# Mutating a minibinder against an archaeal DUF91 domain

The target is a DUF91 domain-containing protein from a Thermoprotei archaeon; the sequence used may be just one domain of it.

Target sequence: MYHGLKGSKVEVDVIIREGEVVAIEAESYAEEEDVDALALKTRYLERILGKRVAKAYIVAVNISKEALKRAKELGIEAISGNTVG

The site is mostly β-sheet. Its face combines hydrophobic residues, including Ile15, Val22, Ile24, Tyr57, Val59 and Ile79, with charged ones such as Glu11, Asp13, Arg17 and Glu77. The 94-residue binder meets it with helices 2 and 4 and a C-terminal strand.

Starting binder: DEEPEFTPEELAEEFADVDEAGFLERLRRALRFFLRLLARGSEAEIERFLAILRRHPGTGPAQVVELFEQLYRRIREDFGPDAFRDFVAVIRSQ

Predicted starting complex, target first:
């Protein structure tokens, strides 16, 4: 039935402020890998835009306990409806 | 700036009868719309959008309201009460 899932490609929305940016990413289910990917994307954004990422937010309907812990470790703000696990 | 392509009511209706993949697409679209409202700095428009979603039947709109209210509050906490005046653009990364 499924045609096979590729690794999640998550689009990141960016709000531009004077001197800095805010990165925001939406997921239906955020796992630790999604949090790690967002962290890497913020470093990429800093290089491309020449501006600091002041905050990164992951907005997820569901987030695993591992992802939530990882977000806290990386200073990424988790906005979720449910923590699973 | 450009006119929104959707009214809040139209956006709320898009959450009806979607599967999980369709829901994520709608959530991302709604998030961009919400971020554009934030960038305009109009709290009245934000509250109207959330009120319309809150009244719409279904778990999808309710989930969006919960997430966006949390995001709104957290941004205000993180950047202060004038946070939305400093937003100048919303873009999507590749």
């Amino acid at each position: 039935m499924y045609h096979g899932l590729k690794g999640s490609k998550v689009e990141v929305d960016v709000i531009i402020r004077e001197g800095e940016v805010v990165a925001i990413e939406a997921e239906s289910y955020a796992e630790e890998e999604d949090v790690d990917a967002l962290a890497l994307k913020t470093r990429y954004l800093e290089r491309i835009l020449g501006k600091r990422v002041a905050k990164a937010y992951i907005v997820a309907v569901n987030i695993s306990k591992e992802a939530l812990k990882r977000a806290k470790e990386l200073g990424i703000e988790a906005i979720s409806g449910n923590t699973v696990g | 700036d450009e006119e929104p392509e959707f009214t809040p009511e139209e956006l709320a209706e898009e959450f009806a009868d979607v599967d999980e993949a369709g829901f994520l697409e709608r959530l991302r679209r709604a998030l961009r719309f919400f971020l554009r409202l934030l960038a305009r700095g109009s709290e009245a428009e934000i509250e109207r959008f959330l009120a319309i979603l809150r009244r719409h039947p279904g778990t999808g709109p309710a989930q969006v309201v919960e997430l966006f209210e949390q995001l709104y509050r957290r941004i205000r906490e993180d950047f202060g009460p004038d946070a939305f005046r400093d937003f100048v653009a919303v873009i999507r990364s590749q």

Every structure and binding outcome described here is computed, not measured. Each design adds mutations to the incumbent, the best binder so far, and is compared with it.

## p.Phe23Trp and p.Ala89Leu

With p.Phe23Trp in helix 2 and p.Ala89Leu in the strand, the design is a poorer predicted binder. Trp23 rests against target Val61 as phenylalanine does, and Leu89, like alanine, only grazes target Val14. Binder Val90 gains a backbone hydrogen bond to that valine, while binder Val88 leaves target Ile16. These contacts do not clearly explain the decline. The starting binder remains the incumbent.

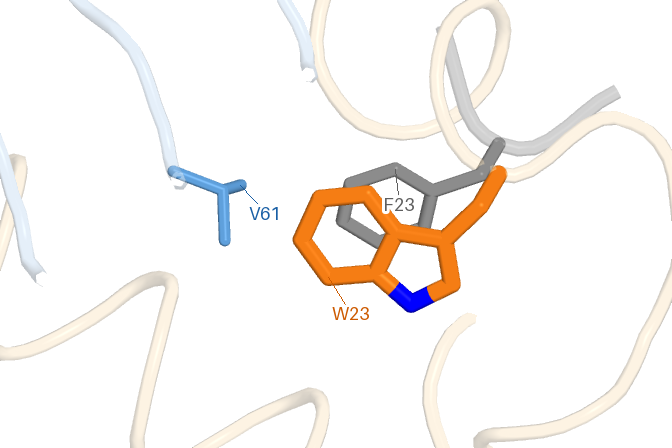
Close-up of p.Phe23Trp beside target Val61, with the old side chain gray, the new one orange and target residues blue. Throughout, dashed lines are the polar contacts of just the one model drawn; the text follows the consensus of the predictions, so the two can differ.

## p.Arg26Leu and p.Ala89His

Predicted binding is improved by p.Arg26Leu in helix 2 together with p.Ala89His in the strand. Position 26 has no consistent target contact with either side chain. His89 replaces alanine's slight contact with hydrogen bonds to target Glu11 and Asp13, and binder Phe84 also gains target Arg17. Histidine can donate hydrogen bonds to carboxylates, making it the likelier contributor, though it is not tested alone. This design becomes the incumbent.

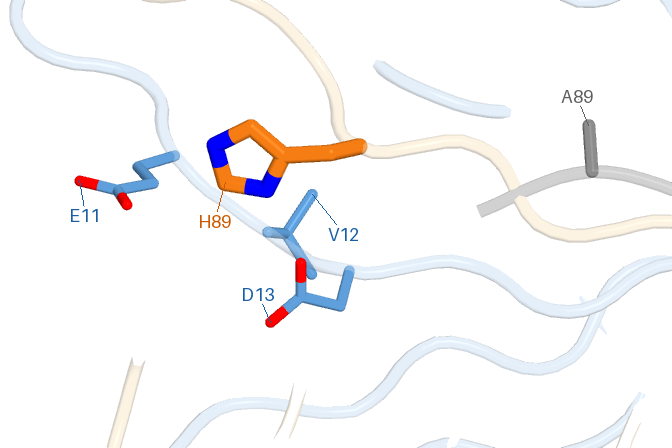
The p.Ala89His mutation with target Glu11, Val12 and Asp13, the old binder overlaid on the new pose.

## p.Phe79Trp and p.Phe84Tyr

Combining p.Phe79Trp in helix 4 with p.Phe84Tyr in the following loop makes the design far less likely to bind, by the model. In the incumbent, Phe79 sits among target Arg17, Val22, Ala54, Lys55 and Tyr57, while Phe84 covers target Ile15, Ile16, Arg17 and Val22. The mutant cannot be placed reliably. Enlarging both rings may overcrowd this shared patch, and the pair is dropped.

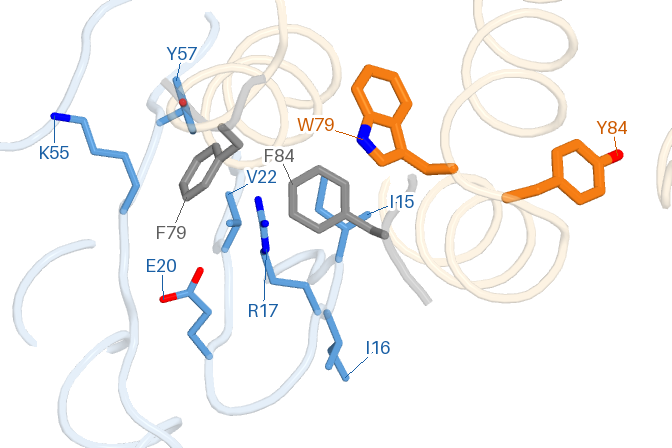
Both p.Phe79Trp and p.Phe84Tyr, overlaid on the earlier pose near target Ile15, Arg17, Val22 and Tyr57.

## p.Leu27Phe and p.Leu67Thr

The pair p.Leu27Phe in helix 2 and p.Leu67Thr in helix 4 is computed to be strongly unfavorable. Leu67 lies across target Val59, Ala60, Val61 and Ser80. The smaller, polar Thr67 hydrogen-bonds to the backbone of target Ala60 and Gly81 but gives up both valines. Phe27 reaches beyond leucine's partner, target Ala26, into that patch, and the binder shifts. The new contacts apparently cannot replace the original hydrophobic fit, so the incumbent stays.

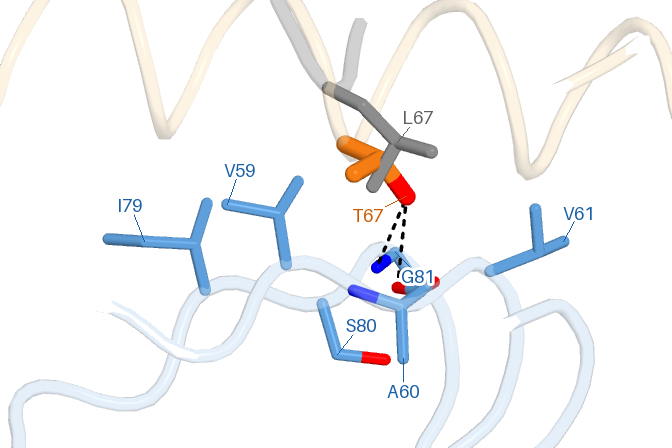
The p.Leu67Thr mutation among target Val59, Ala60, Val61, Ile79, Ser80 and Gly81.

## p.Gln70Arg and p.Asp78Thr

Two helix 4 mutations, p.Gln70Arg and p.Asp78Thr, give a much poorer predicted binder. Gln70 leans on target Ile79 and hydrogen-bonds to the backbone of target Ser80. Asp78 hydrogen-bonds to target Tyr57, though it lies near the similarly charged target Glu77. No dependable arrangement emerges for the mutant. Disturbing those hydrogen bonds may cost more than removing the repulsion saves. Neither mutation is kept.

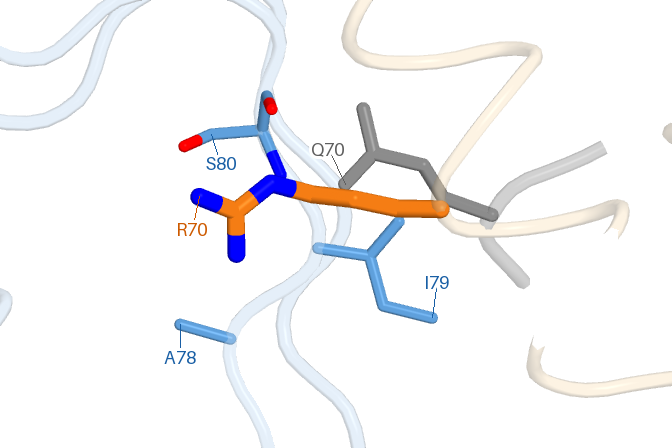
The p.Gln70Arg mutation beside target Ala78, Ile79 and Ser80.

## p.Glu66Asp and p.Ile75Arg

Introducing p.Glu66Asp and p.Ile75Arg into helix 4 is predicted to be very harmful. Glu66 only brushes target Gly81, whereas Ile75 sits against the ring of target Tyr57. The mutant's placement is uncertain, but putting a charge into that hydrophobic contact seems a likelier problem than shortening a peripheral acid. The incumbent is unchanged.

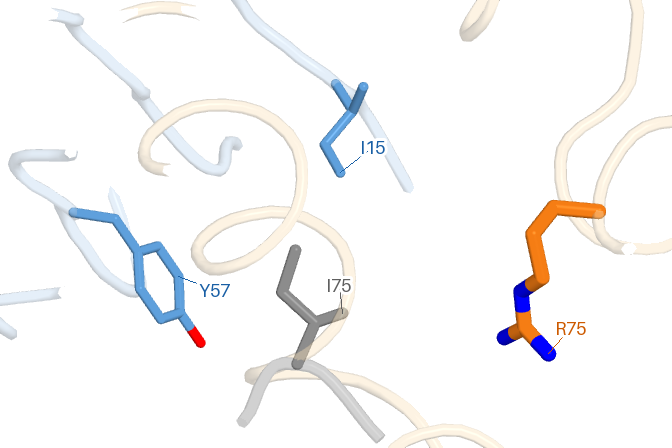
The p.Ile75Arg mutation, overlaid on the earlier pose with target Ile15 and Tyr57.

## p.Gln70Leu and p.Arg92Leu

With p.Gln70Leu in helix 4 and p.Arg92Leu in the strand, predicted binding is sharply reduced. A leucine side chain can form neither Gln70's hydrogen bond to target Ser80 nor Arg92's salt bridge with target Glu11. Either loss could explain why the model finds no trustworthy complex. Both mutations are discarded.

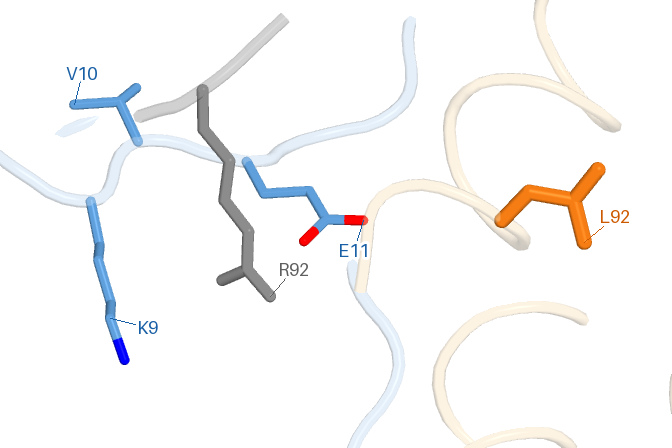
The p.Arg92Leu mutation, overlaid on the earlier pose near target Lys9, Val10 and Glu11.

## p.Phe23Ile and p.Ile75Arg

Pairing p.Phe23Ile in helix 2 with p.Ile75Arg in helix 4 leaves the design far less likely to bind, by the model. The original residues contact target Val61 and Tyr57, respectively; the replacements cannot be located reliably. A second setback with a different partner strengthens the suspicion of Arg75, although losing the Phe23 ring may also matter. The incumbent holds.

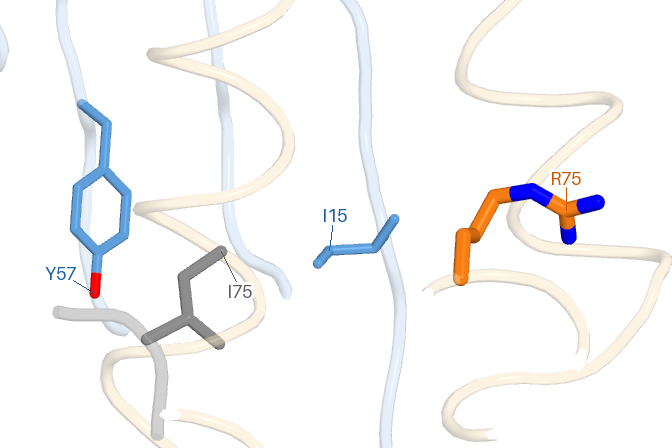
Target Ile15 and Tyr57 with p.Ile75Arg, overlaid on the earlier pose.

## p.Glu66Pro and p.Phe84Met

The combination of p.Glu66Pro in helix 4 and p.Phe84Met in the loop is computed to be highly unfavorable. The binding geometry is left unresolved. Glu66 has little target contact to lose, but proline lacks the backbone NH used in helical hydrogen bonding. Flexible methionine may also cover target Ile15 and Val22 less well than a flat ring. Neither is carried forward.

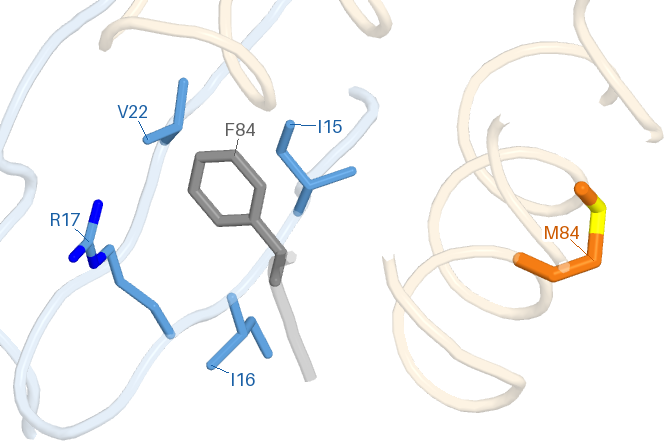
The p.Phe84Met mutation, overlaid on the earlier pose with target Ile15, Ile16, Arg17 and Val22.

## p.Glu66Phe and p.Leu67Met

Making p.Glu66Phe and p.Leu67Met side by side in helix 4 yields a poorer predicted binder. Phe66 makes fuller contact with target Gly81. Met67 keeps target Val59, Ala60 and Val61 but loses Ser80. Binder Gln70 also loses its hydrogen bond, and binder Phe84 leaves target Ile15 and Arg17. Hydrophobicity alone seems insufficient here without the matching shape. The incumbent is retained.

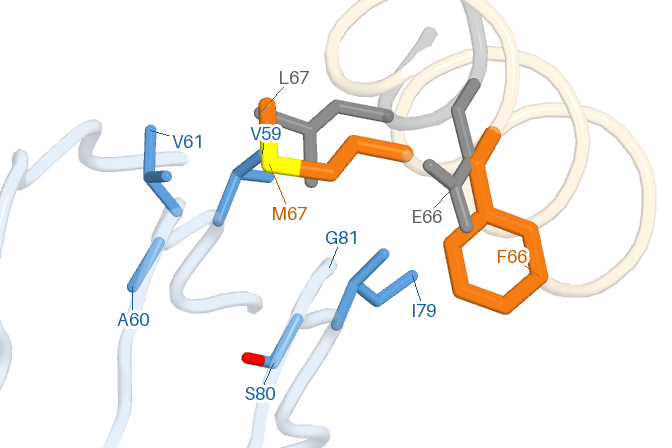
The p.Glu66Phe and p.Leu67Met mutations near target Val59, Ala60, Val61, Ser80 and Gly81.

## p.Gln70Leu and p.Ile75Arg

Together in helix 4, p.Gln70Leu and p.Ile75Arg greatly reduce predicted binding. They remove the amide that bonds to target Ser80 and put a charge beside target Tyr57, and no credible complex results. Each has already appeared in a much poorer design, so this pairing cannot separate their effects. The pair is set aside.

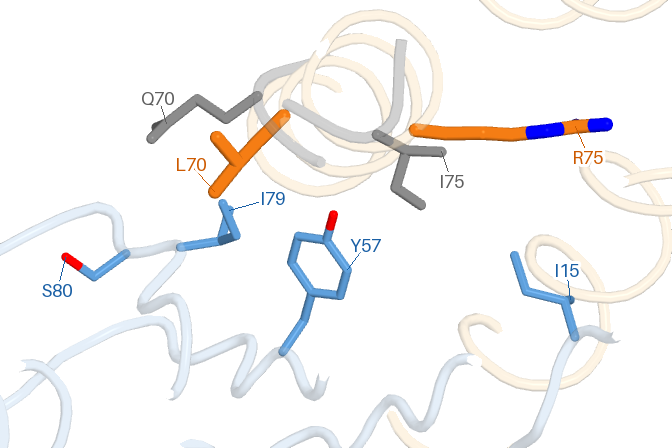
Both p.Gln70Leu and p.Ile75Arg, overlaid on the earlier pose with target Ile15, Tyr57, Ile79 and Ser80.

## p.Glu66Ala and p.Phe87Trp

The mutations p.Glu66Ala in helix 4 and p.Phe87Trp in the strand are predicted to be roughly harmless. Ala66 gives up a marginal contact with target Gly81. Trp87 keeps target Ile15 and trades Asp13 for Arg17, while binder Phe79 and Phe84 lose that arginine. Binder Val88 also loses its backbone hydrogen bond to target Val14. Gains and losses may cancel, and the incumbent stays.

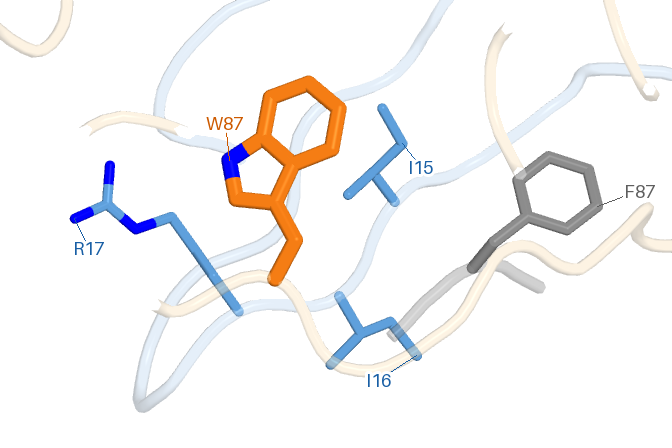
The p.Phe87Trp mutation with target Ile15, Ile16 and Arg17, the old binder overlaid on the new pose.

## p.Arg74Lys and p.Asp78His

A design carrying p.Arg74Lys and p.Asp78His in helix 4 is much less likely to bind, by the model. Arg74 lies against target Tyr57 and Ile79 and forms a salt bridge with target Glu77. Lysine keeps the charge but lacks the broad guanidinium group, and histidine may not reproduce Asp78's hydrogen bond to the tyrosine. With the mutant's position uncertain, both explanations remain inferences. Neither mutation is adopted.

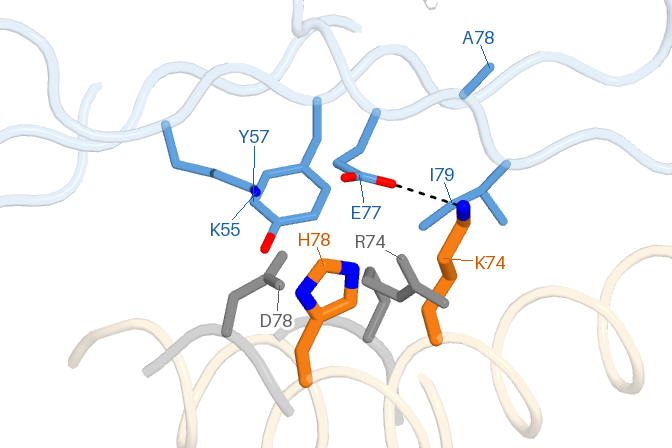
The p.Arg74Lys and p.Asp78His mutations near target Lys55, Tyr57, Glu77 and Ile79.

## p.Gln63Val and p.Phe79His

Predicted binding is essentially unchanged by p.Gln63Val and p.Phe79His in helix 4. Val63 settles against target Val61, which glutamine only skims. His79 keeps target Val22, loses Ala54 and Lys55, hydrogen-bonds to Tyr57, and bonds to Arg17 through the backbone. A smaller polar ring seems tolerable, though Val63 could be masking a cost. The incumbent keeps its place.

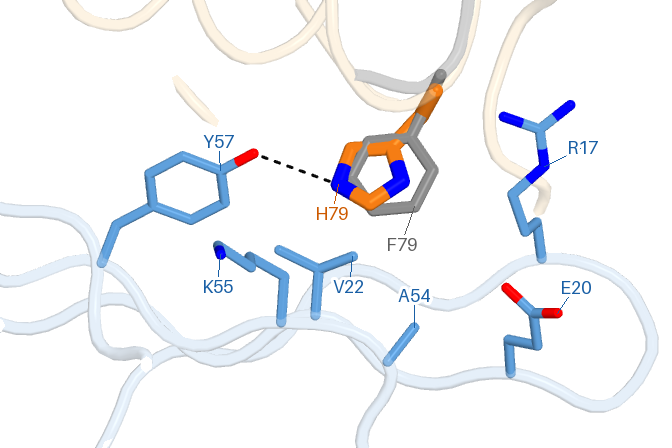
The p.Phe79His mutation among target Arg17, Glu20, Val22, Ala54, Lys55 and Tyr57.

## p.Leu27Phe and p.Gln70Ser

With p.Leu27Phe in helix 2 and p.Gln70Ser in helix 4, the design is a far poorer predicted binder. The model gives no reliable placement. Serine may be too short to reach target Ile79 and Ser80 as glutamine does, and phenylalanine may crowd the space by target Ala26, consistent with the earlier shifted complex. Both are dropped.

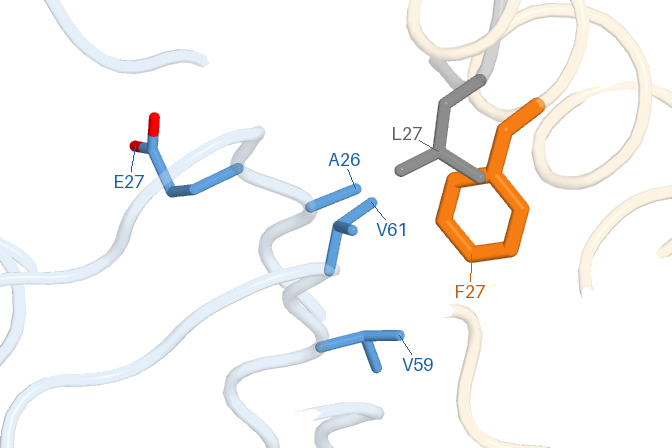
The p.Leu27Phe mutation near target Ala26, Glu27, Val59 and Val61.

## p.Ile91Arg and p.Ser93Glu

The strand mutations p.Ile91Arg and p.Ser93Glu are predicted to be helpful. Ile91 only grazes target Val10, whereas Arg91 lies against target Glu11, though also near the positive target Lys9. Glu93, like serine, makes only glancing contact with target Ser8 and Lys9. Charged residues may suit this exposed, charged stretch, but neither forms a salt bridge, and the contacts only partly explain the gain. This design becomes the incumbent.

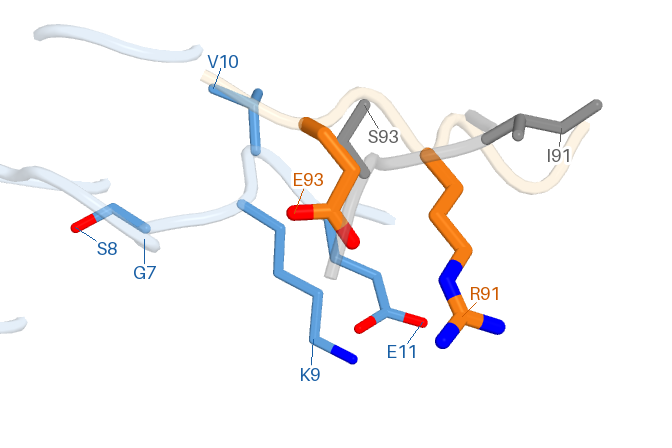
The p.Ile91Arg and p.Ser93Glu mutations alongside target Gly7, Ser8, Lys9, Val10 and Glu11.

## p.Leu67Val and p.Ile75Phe

In helix 4, p.Leu67Val with p.Ile75Phe is computed to be unfavorable. The shorter Val67 keeps target Val59 and Ser80 but loses Ala60, Val61 and Ile79. Phe75 retains target Tyr57 and adds Ile15, while nearby binder Phe79 loses target Arg17 and Ala54. Reduced coverage at position 67 is a plausible cause, as with threonine and methionine, though Phe75 may contribute. The incumbent stands.

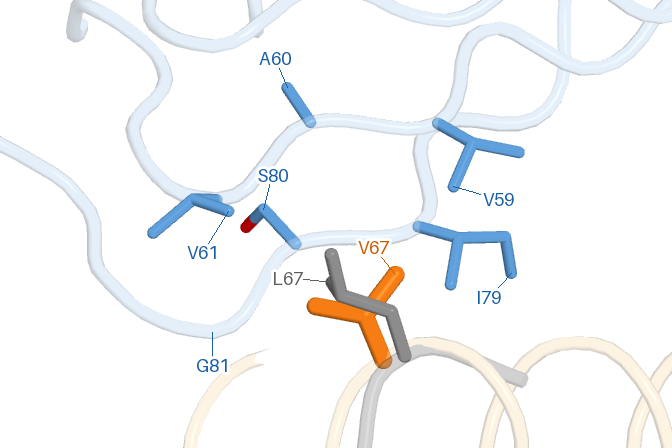
The p.Leu67Val mutation among target Val59, Ala60, Val61, Ile79, Ser80 and Gly81.

## The final design

The best design carries p.Arg26Leu, p.Ala89His, p.Ile91Arg and p.Ser93Glu. It is a better predicted binder than the start, and its interface is modelled with confidence.

Final binder: DEEPEFTPEELAEEFADVDEAGFLELLRRALRFFLRLLARGSEAEIERFLAILRRHPGTGPAQVVELFEQLYRRIREDFGPDAFRDFVHVRREQ

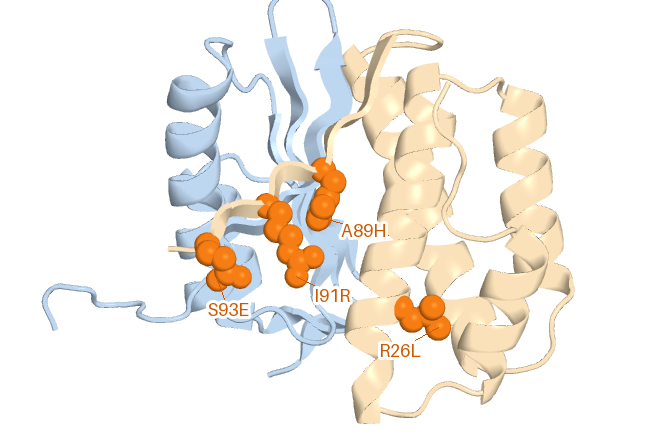
The whole final complex, with the target pale blue, the binder pale orange and side chains that differ from the start as orange spheres.

## What the target wants from a binder

The predictions favor a hydrophobic core edged with well-placed polar groups, although paired mutations leave individual preferences tentative. Binder Phe23, Leu27, Leu31 and Leu35 cover one part of the target sheet. Leu67 spans the patch around target Val59 and Val61, Leu71 and Ile75 meet target Tyr57, and the rings of Phe79 and Phe84 share target Val22. At the rim, the model favors keeping binder Gln70 for the target Ser80 backbone, Arg74 for target Glu77 and Asp78 for target Tyr57.

The binder's C-terminal strand extends the target sheet through backbone hydrogen bonds to target Ser8, Val10, Val12, Val14 and Ile16. Both predicted gains include polar replacements on this strand: a hydrogen-bond donor at binder position 89, facing target Glu11 and Asp13, and charged residues at 91 and 93.

Binder positions 63, 66, 79 and 87 appear to allow some variation. The predictions argue against arginine at 75, replacing Leu67 or Gln70, phenylalanine at 27, proline at 66, and enlarging the rings at 79 and 84 together.